# Fitting a nanobody to a hydrophobic site on a DUF1232 protein

A surface rich in leucine, isoleucine and valine offers plenty of nonpolar area to bury but few directional bonds to fix a partner in place. A binder has to match its shape while satisfying the scattered polar groups and exposed backbone. This is the problem posed by the helices and loops of our target, a DUF1232 domain-containing protein from Bacteroidales. All structures and binding effects described here are computed, not measured.

Target sequence: MDILSNVFGSPEQLWQYIKQYAVKAGRETTRTVLELYYVVKAPTTPVVDKVIIIGALAYQLLPKDLLSRNKFGILGLADNVATLAIAYNRVKHRVTPEIRTQVEDILNQWFTLIP

Starting nanobody: QVQLQESGGGLVQAGGSLRLSCAASGSISRIFGMGWYRQAPGKLRELVAAIILSRIKIYADSVKGRFTISRDNAKNTVYLQMNSLKAEDTAVYYCNAVVPGRPDFTHYWGQGTQVTVSS

Predicted starting complex, target first:
């Protein structure tokens, strides 16, 4: 099952959303998002966890006018950053040394802008 | 606490349709997402469909194009419209709600409703 394609169109499209987001989000929030990206791609991650990760990523990355503003949807989440942190805490044990290294390399590339 | 009440299961011939309902009650303002999972005998529980933040819809590949998840926010109810049913759709269907908390998400489950598709 390719849950990422359901929400973001493809893993490649999600990557482009993350890259655009990183310009505004800062290094540590971007680290969390990138680590979640690799965890959700891992075949060993349970589907229940993938649904949670994708929801948290969508809340963080998608324009808010694409999300429901009714009482039920809006009242379900107070803070998209807090929700991202809770999702990360649930699955951080799935962040392997390989993922951490890959993410660090990307962060160094994206956040080395000062001449 | 969230309570979930499923309804709408039953016996149907292959190619037929059913509509499942799941009404949520209790502390529903904190629900992050709701969805449907199913479990056939001898198999693990698997995702069928989910709706997150009342808008983002996710489907298993096996049901995409045949099943539609929807939500009536006024009734706090999630529906699963199941069309073109196949024998392999036979399972107990469970409603799920996910609530963020500290330090983790809490899952609430309904008791399940049987869907049986006869060939």
């Amino acid at each position: 099952m390719d849950i990422l394609s359901n929400v973001f169109g493809s893993p490649e499209q999600l990557w482009q959303y993350i890259k655009q987001y990183a310009v505004k989000a800062g290094r540590e929030t971007t680290r969390t998002v990138l680590e979640l990206y690799y965890v959700v791609k891992a075949p060993t991650t349970p589907v229940v966890d993938k649904v949670i990760i994708i929801g948290a990523l969508a809340y963080q990355l998608l324009p808010k006018d694409l999300l429901s503003r009714n009482k039920f949807g809006i009242l379900g989440l107070a803070d998209n950053v807090a929700t991202l942190a809770i999702a990360y805490n649930r699955v951080k044990h799935r962040v392997t040394p390989e993922i951490r290294t890959q993410v660090e390399d990307i962060l160094n590339q994206w956040f080395t802008l000062i001449p | 606490q969230v309570q979930l009440q499923e309804s709408g299961g039953g016996l149907v011939q292959a190619g037929g349709s059913l509509r499942l309902s799941c009404a949520a009650s209790g502390s529903i303002s904190r629900i992050f997402g709701m969805g449907w999972y199913r479990q056939a005998p001898g198999k693990l529980r698997e995702l069928v469909a989910a709706i997150i933040l009342s808008r983002i819809k996710i489907y298993a590949d096996s049901v995409k194009g045949r099943f539609t998840i929807s939500r009536d926010n006024a009734k706090n109810t999630v529906y699963l419209q199941m069309n073109s049913l196949k024998a392999e759709d036979t399972a107990v269907y469970y409603c799920n709600a996910v609530v963020p908390g500290r330090p983790d998400f809490t899952h609430y489950w309904g008791q399940g409703t049987q869907v049986t598709v006869s060939s």

Residues are numbered sequentially along each chain, not by an antibody scheme. At the start, the binder's CDR1 meets target G55, F72 and T83, while CDR2 reaches from target I3 and V7 to L66 and L67. CDR3 lies against target V48, I52, I86 and R90, and framework residues add contacts near target V48 and M1. Each mutant is built on, and compared with, the best design so far.

## S54T

The S54T mutant is predicted to bind about as tightly as the starting design. In CDR2, serine only grazes target S68, F72 and G73. Threonine, with its extra methyl group, rests against target S68 and F72 and hydrogen bonds to S68. These closer contacts bring no evident gain, so serine stays.

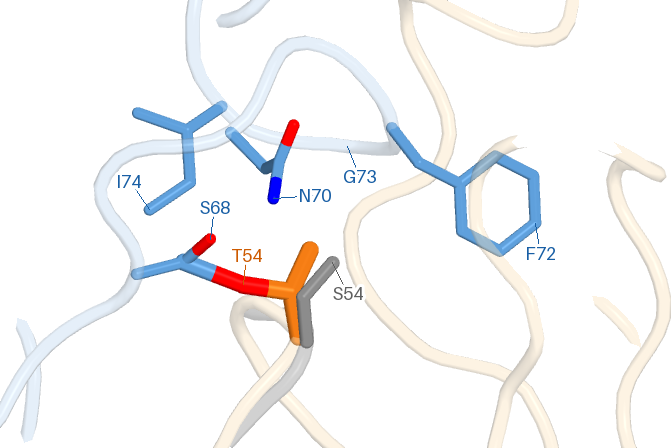
S54T is shown near target S68, F72 and G73, with the old side chain gray, the new one orange and target residues blue. Here and below, any dashes link polar atoms that lie close in one sampled model; some don't hold up in repeat predictions, and the text doesn't count them.

## S29A+I52L+L53I+I56T

Incorporating S29A+I52L+L53I+I56T is expected to reduce affinity sharply. Binder S29 is peripheral, but the three CDR2 residues cover target V51, G55, Y59, L67 and V7. The mutant cannot be placed reliably on the target. Altered branching and an added hydroxyl may spoil this nonpolar fit, though no single replacement can be blamed. The set is discarded.

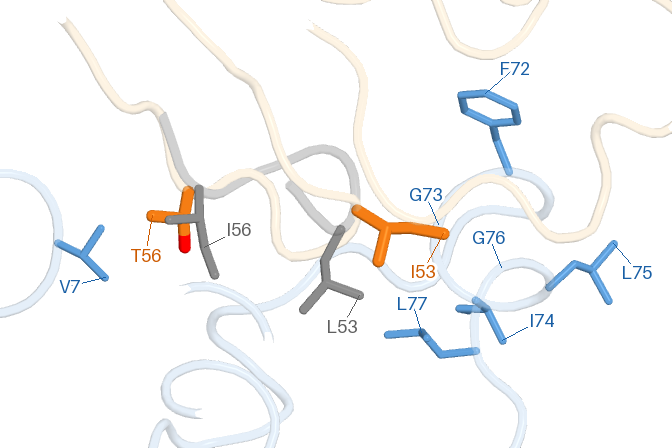
L53I and I56T are laid onto the earlier design's pose, with target V7 and F72 to L77.

## R30F+P100T+R102D+D104Q

The R30F+P100T+R102D+D104Q mutant engages the target, by prediction, about as strongly as the starting design. In CDR1, the new F30 lies against target F72 and G76. In CDR3, T100 and D102 make little or no contact, Q104 gives up the salt bridge to target R90, and binder P103 loses its backbone hydrogen bond to target N89. The aromatic contact may offset these polar losses. None of the replacements is kept.

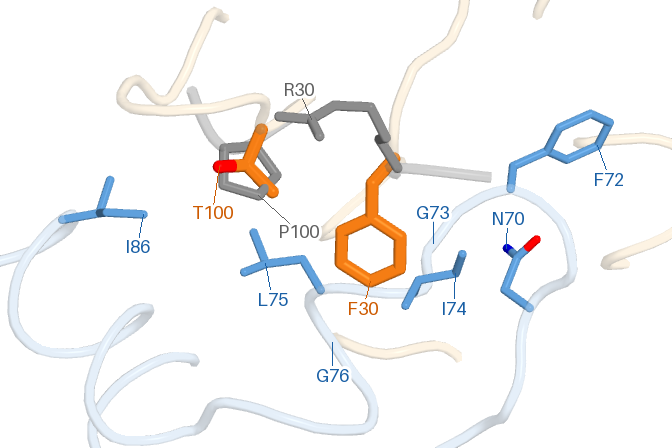
R30F and P100T are shown with target F72, G76 and I86.

## D104W

With D104W, the binder's predicted affinity falls steeply. Aspartate in CDR3 pairs with the positive charge of target R90, whereas the tryptophan mutant has no dependable binding arrangement. The preceding mutant lost that salt bridge without a net penalty, so the bulk of the indole ring may matter as well as the missing charge. Aspartate stays.

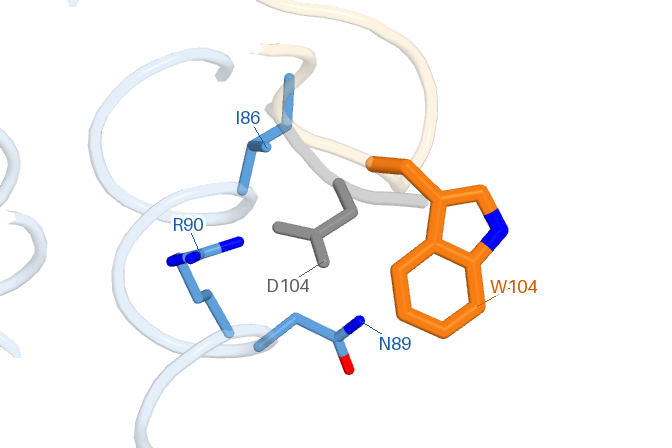
D104W is laid onto the earlier design's pose beside target I86, N89 and R90.

## P103T

The P103T mutant is predicted to bind far more tightly than the starting design. Both proline and threonine at this CDR3 position make a backbone hydrogen bond to target N89, so the contacts do not explain the gain. Removing the proline ring may let the loop settle more comfortably. This mutant becomes the best design so far.

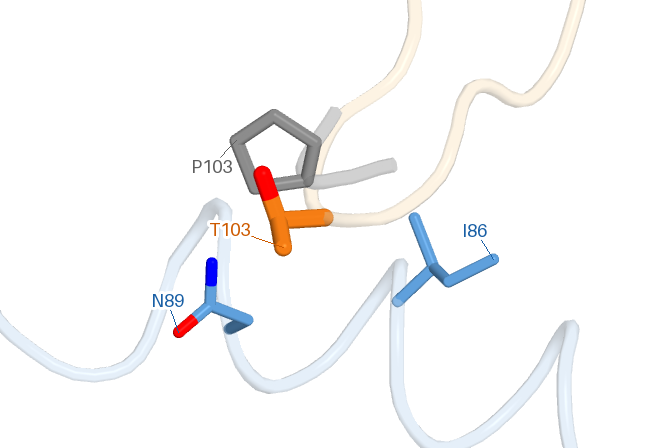
P103T is shown with target I86 and N89.

## R55K

Incorporating R55K is expected to leave affinity about the same. Arginine and lysine in CDR2 both lie along target L66, L67 and S68. Each has a long hydrocarbon stem, which may be what this stretch of the target needs. Arginine is retained.

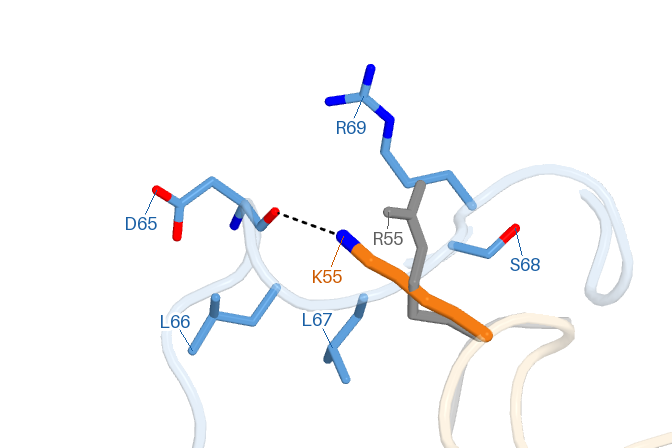
R55K is shown beside target D65 to R69.

## D104E

The D104E mutant is modelled to engage the target much less strongly than the best design so far. Glutamate keeps the negative charge but loses the salt bridge to target R90 and only brushes target I86. The backbone hydrogen bond from binder F105 to target R90 also disappears. One extra methylene seems to upset the local geometry, so conserving charge is not enough. The replacement is rejected.

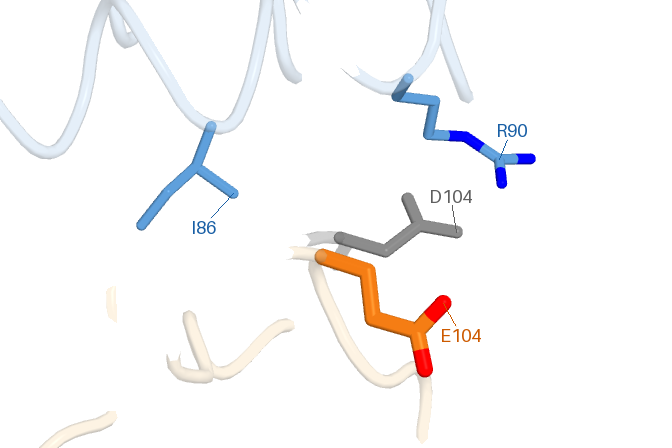
D104E is shown with target I86 and R90.

## F105L

With F105L, predicted affinity drops sharply. The CDR3 phenylalanine spans target I52, I86, A87 and R90, and its backbone hydrogen bonds to R90. Leucine reaches only target I52 and I86, and binder D104 loses its salt bridge. A new contact between binder R30 and target L75 does not compensate. The broad ring probably both fills this space and positions its neighbor, and it is retained.

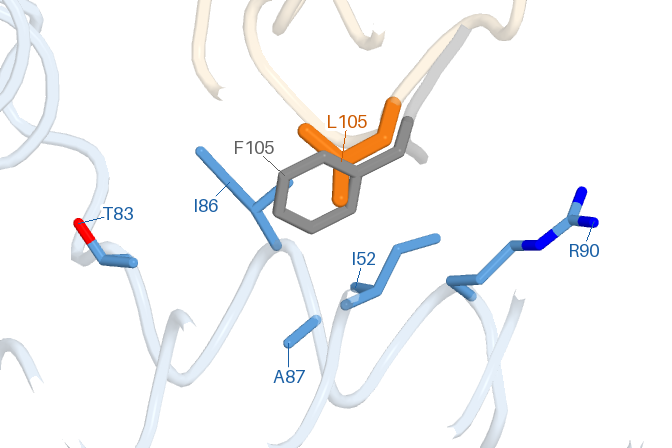
F105L is shown among target I52, T83, I86, A87 and R90.

## F32Y+K57R+I58L+D104P

The F32Y+K57R+I58L+D104P mutant is predicted to bind far more loosely than the best design so far. Originally, binder F32 meets target G55 and T83, K57 skims target N6, I58 covers target I3 and V7, and D104 pairs with target R90. No reliable complex emerges for the mutant. A buried tyrosine hydroxyl or a proline constraining CDR3 could be responsible, but the effects cannot be separated. The set is dropped.

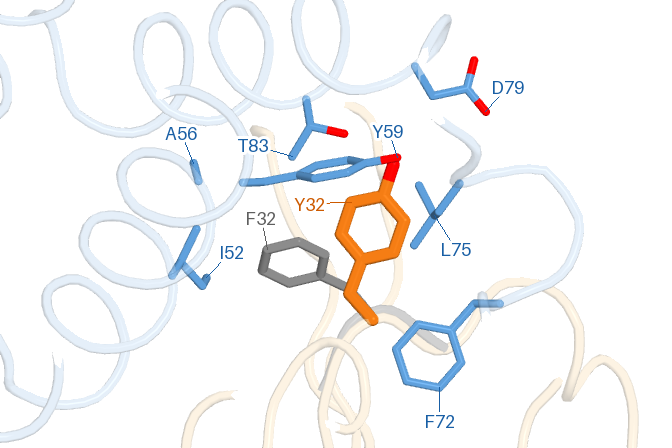
F32Y is laid onto the earlier design's pose, with target I52, A56, Y59 and T83.

## F32L+G101T+R102P+H107D

Incorporating F32L+G101T+R102P+H107D is expected to reduce affinity greatly. Binder L32 makes only glancing contact where phenylalanine sat against target G55 and T83, and positions 101 and 102 remain marginal. Binder D107 gains a salt bridge to target R90 but gives up histidine's contacts with target V48 and I52. CDR2 also loses contacts, including a backbone hydrogen bond to target N6. The new ion pair apparently cannot repay these losses, and the set is rejected.

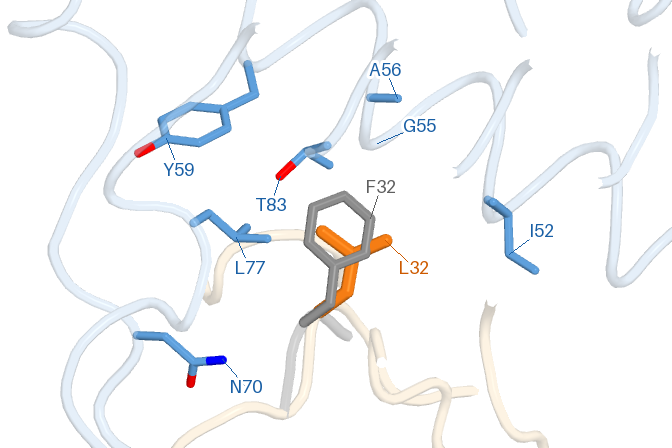
F32L is shown with target I52, G55, L77 and T83.

## P100Q

The P100Q mutant engages the target more strongly, by prediction, than the best design so far. Proline in CDR3 scarcely reaches target I86. Glutamine lies against target L77 and I86 and hydrogen bonds to target T83 and the backbone of A78, while binder I58 gains contact with target N6. Glutamine's length probably matters, since threonine here stayed marginal in an earlier combination. P100Q is carried forward alongside P103T.

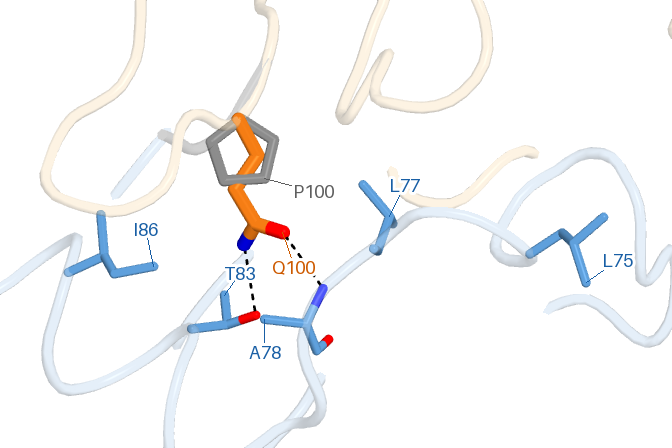
P100Q is shown with target L77, A78, T83 and I86.

## R30F+F32P+I52M+H107Y

With R30F+F32P+I52M+H107Y, predicted affinity falls a long way, and the binder's placement becomes uncertain. Binder R30 is peripheral, but F32 covers target G55, L77 and T83, I52 meets target V51 and G55, and H107 touches target V48. Exchanging the phenyl ring for proline could leave a cavity and bend CDR1, although the other replacements may contribute. None is kept.

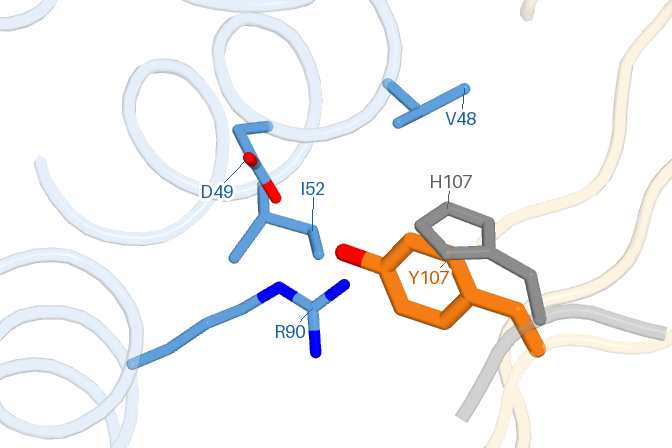
H107Y is laid onto the earlier design's pose near target V48, D49, I52 and R90.

## F32L+I52V+R55G+D104P

The F32L+I52V+R55G+D104P mutant is predicted to be a much weaker binder than the best design so far. It shrinks two side chains that meet target G55, removes the one lying along target L66 and L67, and deletes the charge facing target R90. No trustworthy arrangement is found. The losses may well accumulate across all three loops, and the set is discarded.

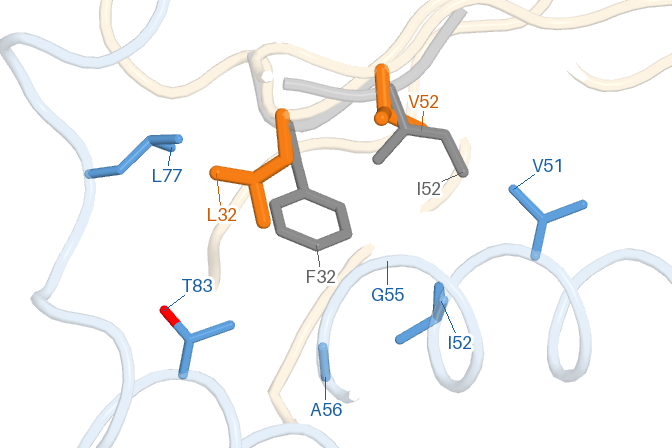
F32L and I52V are laid onto the earlier design's pose, with target V51, G55, L77 and T83.

## S54G+I56L+V98I+H107V

Incorporating S54G+I56L+V98I+H107V is expected to boost affinity. In CDR3, I98 extends valine's contact with target I52 to V48 and V51, while V107 still meets target V48. In CDR2, G54 remains marginal, and L56 keeps target L67 but leaves V7. Binder L53 gains target G55 and I74, binder I52 shifts from target V51 and G55 to I54, and binder F32 loses target L77. Better nonpolar filling is a plausible cause, but credit belongs to the set, which is carried forward whole.

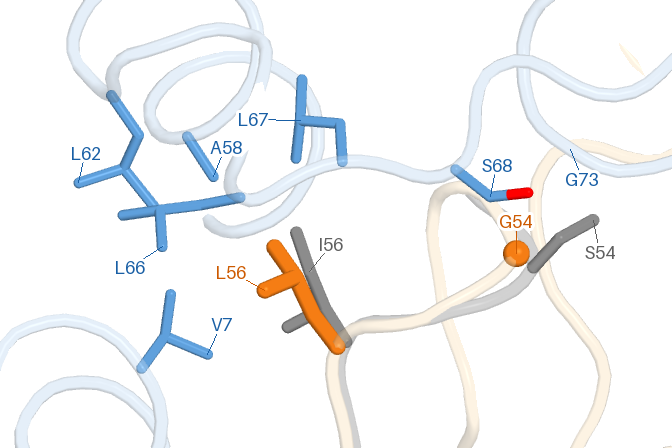
I56L and S54G are shown with target V7, L62, L67, S68 and G73.

## I31T

The I31T mutant is modelled to engage the target as strongly as the best design so far. In this design, either CDR1 side chain only skims target G73 and L77, which probably explains why a polar residue is tolerated. Binder R55 loses contact with target L66 at no evident cost. Isoleucine stays.

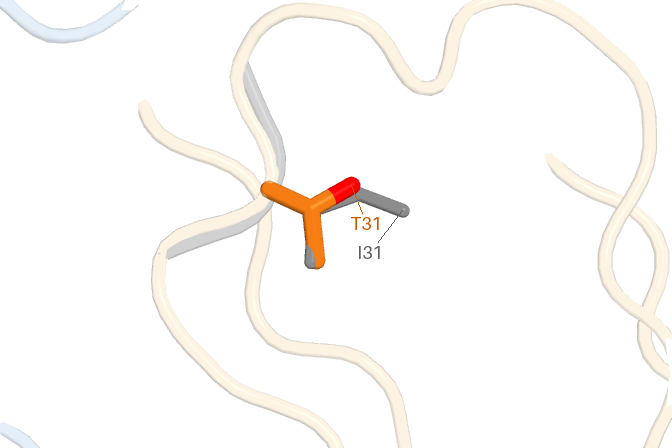
I31T is shown with no target residue close enough to be drawn.

## I58T

With I58T, predicted affinity holds steady. The smaller CDR2 side chain keeps target I3 and N6 but no longer reaches V7. Binder L56 picks up target L62, and binder I52 moves from target I54 to V51. The loop seems able to redistribute its contacts, but the replacement is not adopted.

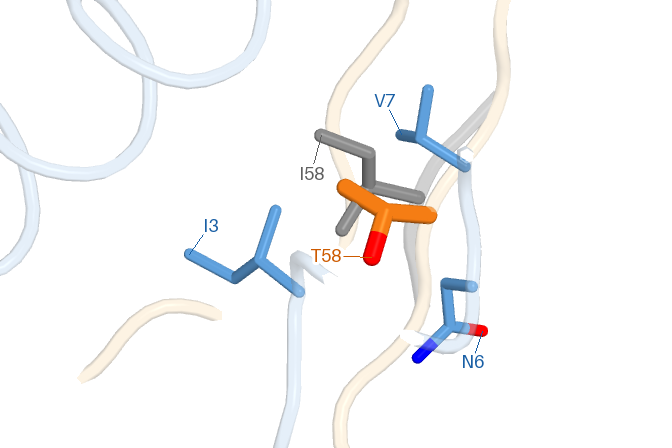
I58T is shown with target I3, N6 and V7.

## R55M

The R55M mutant is predicted to be on a par with the best design so far. Methionine keeps target L66 and L67 but loses arginine's contact with target S68 and its hydrogen bond to the backbone of target D65. Neighboring CDR2 residues trade contacts. Together with R55K, this suggests that the long stem matters more than the charge. Arginine remains.

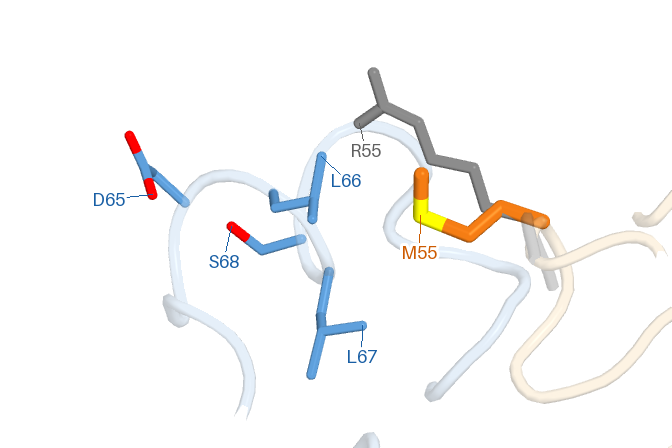
R55M is shown beside target D65, L66, L67 and S68.

## I58L

Incorporating I58L is not expected to alter affinity appreciably. Leucine keeps target N6 and exchanges target I3 and V7 for V51, while binder L47 loses target V47. As with threonine, this position appears to accept a different shape without gain or penalty. Isoleucine is retained.

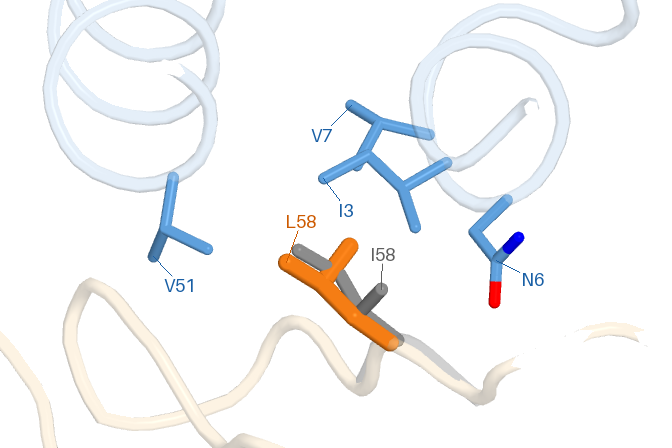
I58L is shown with target I3, N6, V7 and V51.

## K57T

The K57T mutant engages the target, by prediction, about as strongly as the best design so far. Lysine and threonine in CDR2 each make only slight contact with target N6, so neither length nor charge seems important here. Binder R55 loses target L66 with no apparent consequence. Lysine stays.

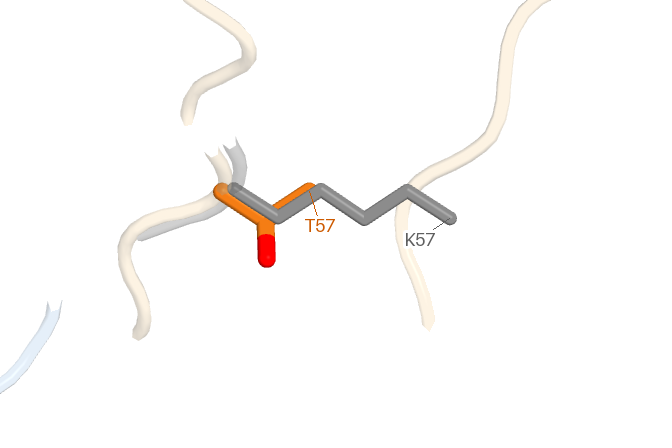
K57T is shown with no target residue near enough to be drawn.

## The resulting design

The best design overall carries S54G+I56L+V98I+P100Q+P103T+H107V. It is predicted to bind far more tightly than the starting nanobody, and its interface is modelled with confidence.

Final sequence: QVQLQESGGGLVQAGGSLRLSCAASGSISRIFGMGWYRQAPGKLRELVAAIILGRLKIYADSVKGRFTISRDNAKNTVYLQMNSLKAEDTAVYYCNAIVQGRTDFTVYWGQGTQVTVSS

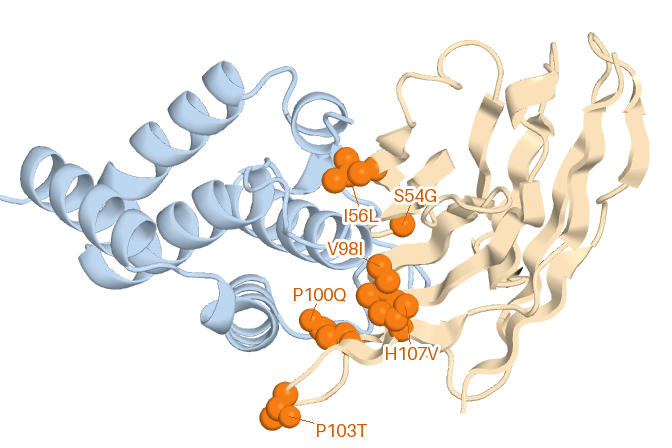
The whole final complex is shown with the target pale blue, the binder pale orange and the side chains that differ from the start as orange spheres.

## What this target wants from a binder

The predictions favor close nonpolar coverage supported by well-placed polar groups. In the binder's CDR3, they favor phenylalanine at 105 against target I52, I86, A87 and R90, glutamine at 100 to bond with target A78 and T83, and threonine over proline at 103. Aspartate is the safest choice at 104, although its salt bridge is not a firm feature of the final model. Isoleucine at 98 and valine at 107 suit the patch around target V48, but are supported only as a set with G54 and L56.

Binder F32, I52 and L53 cover the target helix around G55 and are best preserved, with the caution that the unfavorable mutants involving them all carry other replacements. Binder position 55 accepts several long side chains beside target L66 and L67, and positions 31, 57 and 58 tolerate the replacements tried singly.

The predictions argue against shrinking the ring at binder position 105, placing glutamate or tryptophan at 104, and reshaping several central hydrophobic residues around target G55 at once. An added hydrogen bond or salt bridge is no guarantee of tighter predicted binding, especially when it comes at the expense of nonpolar fit.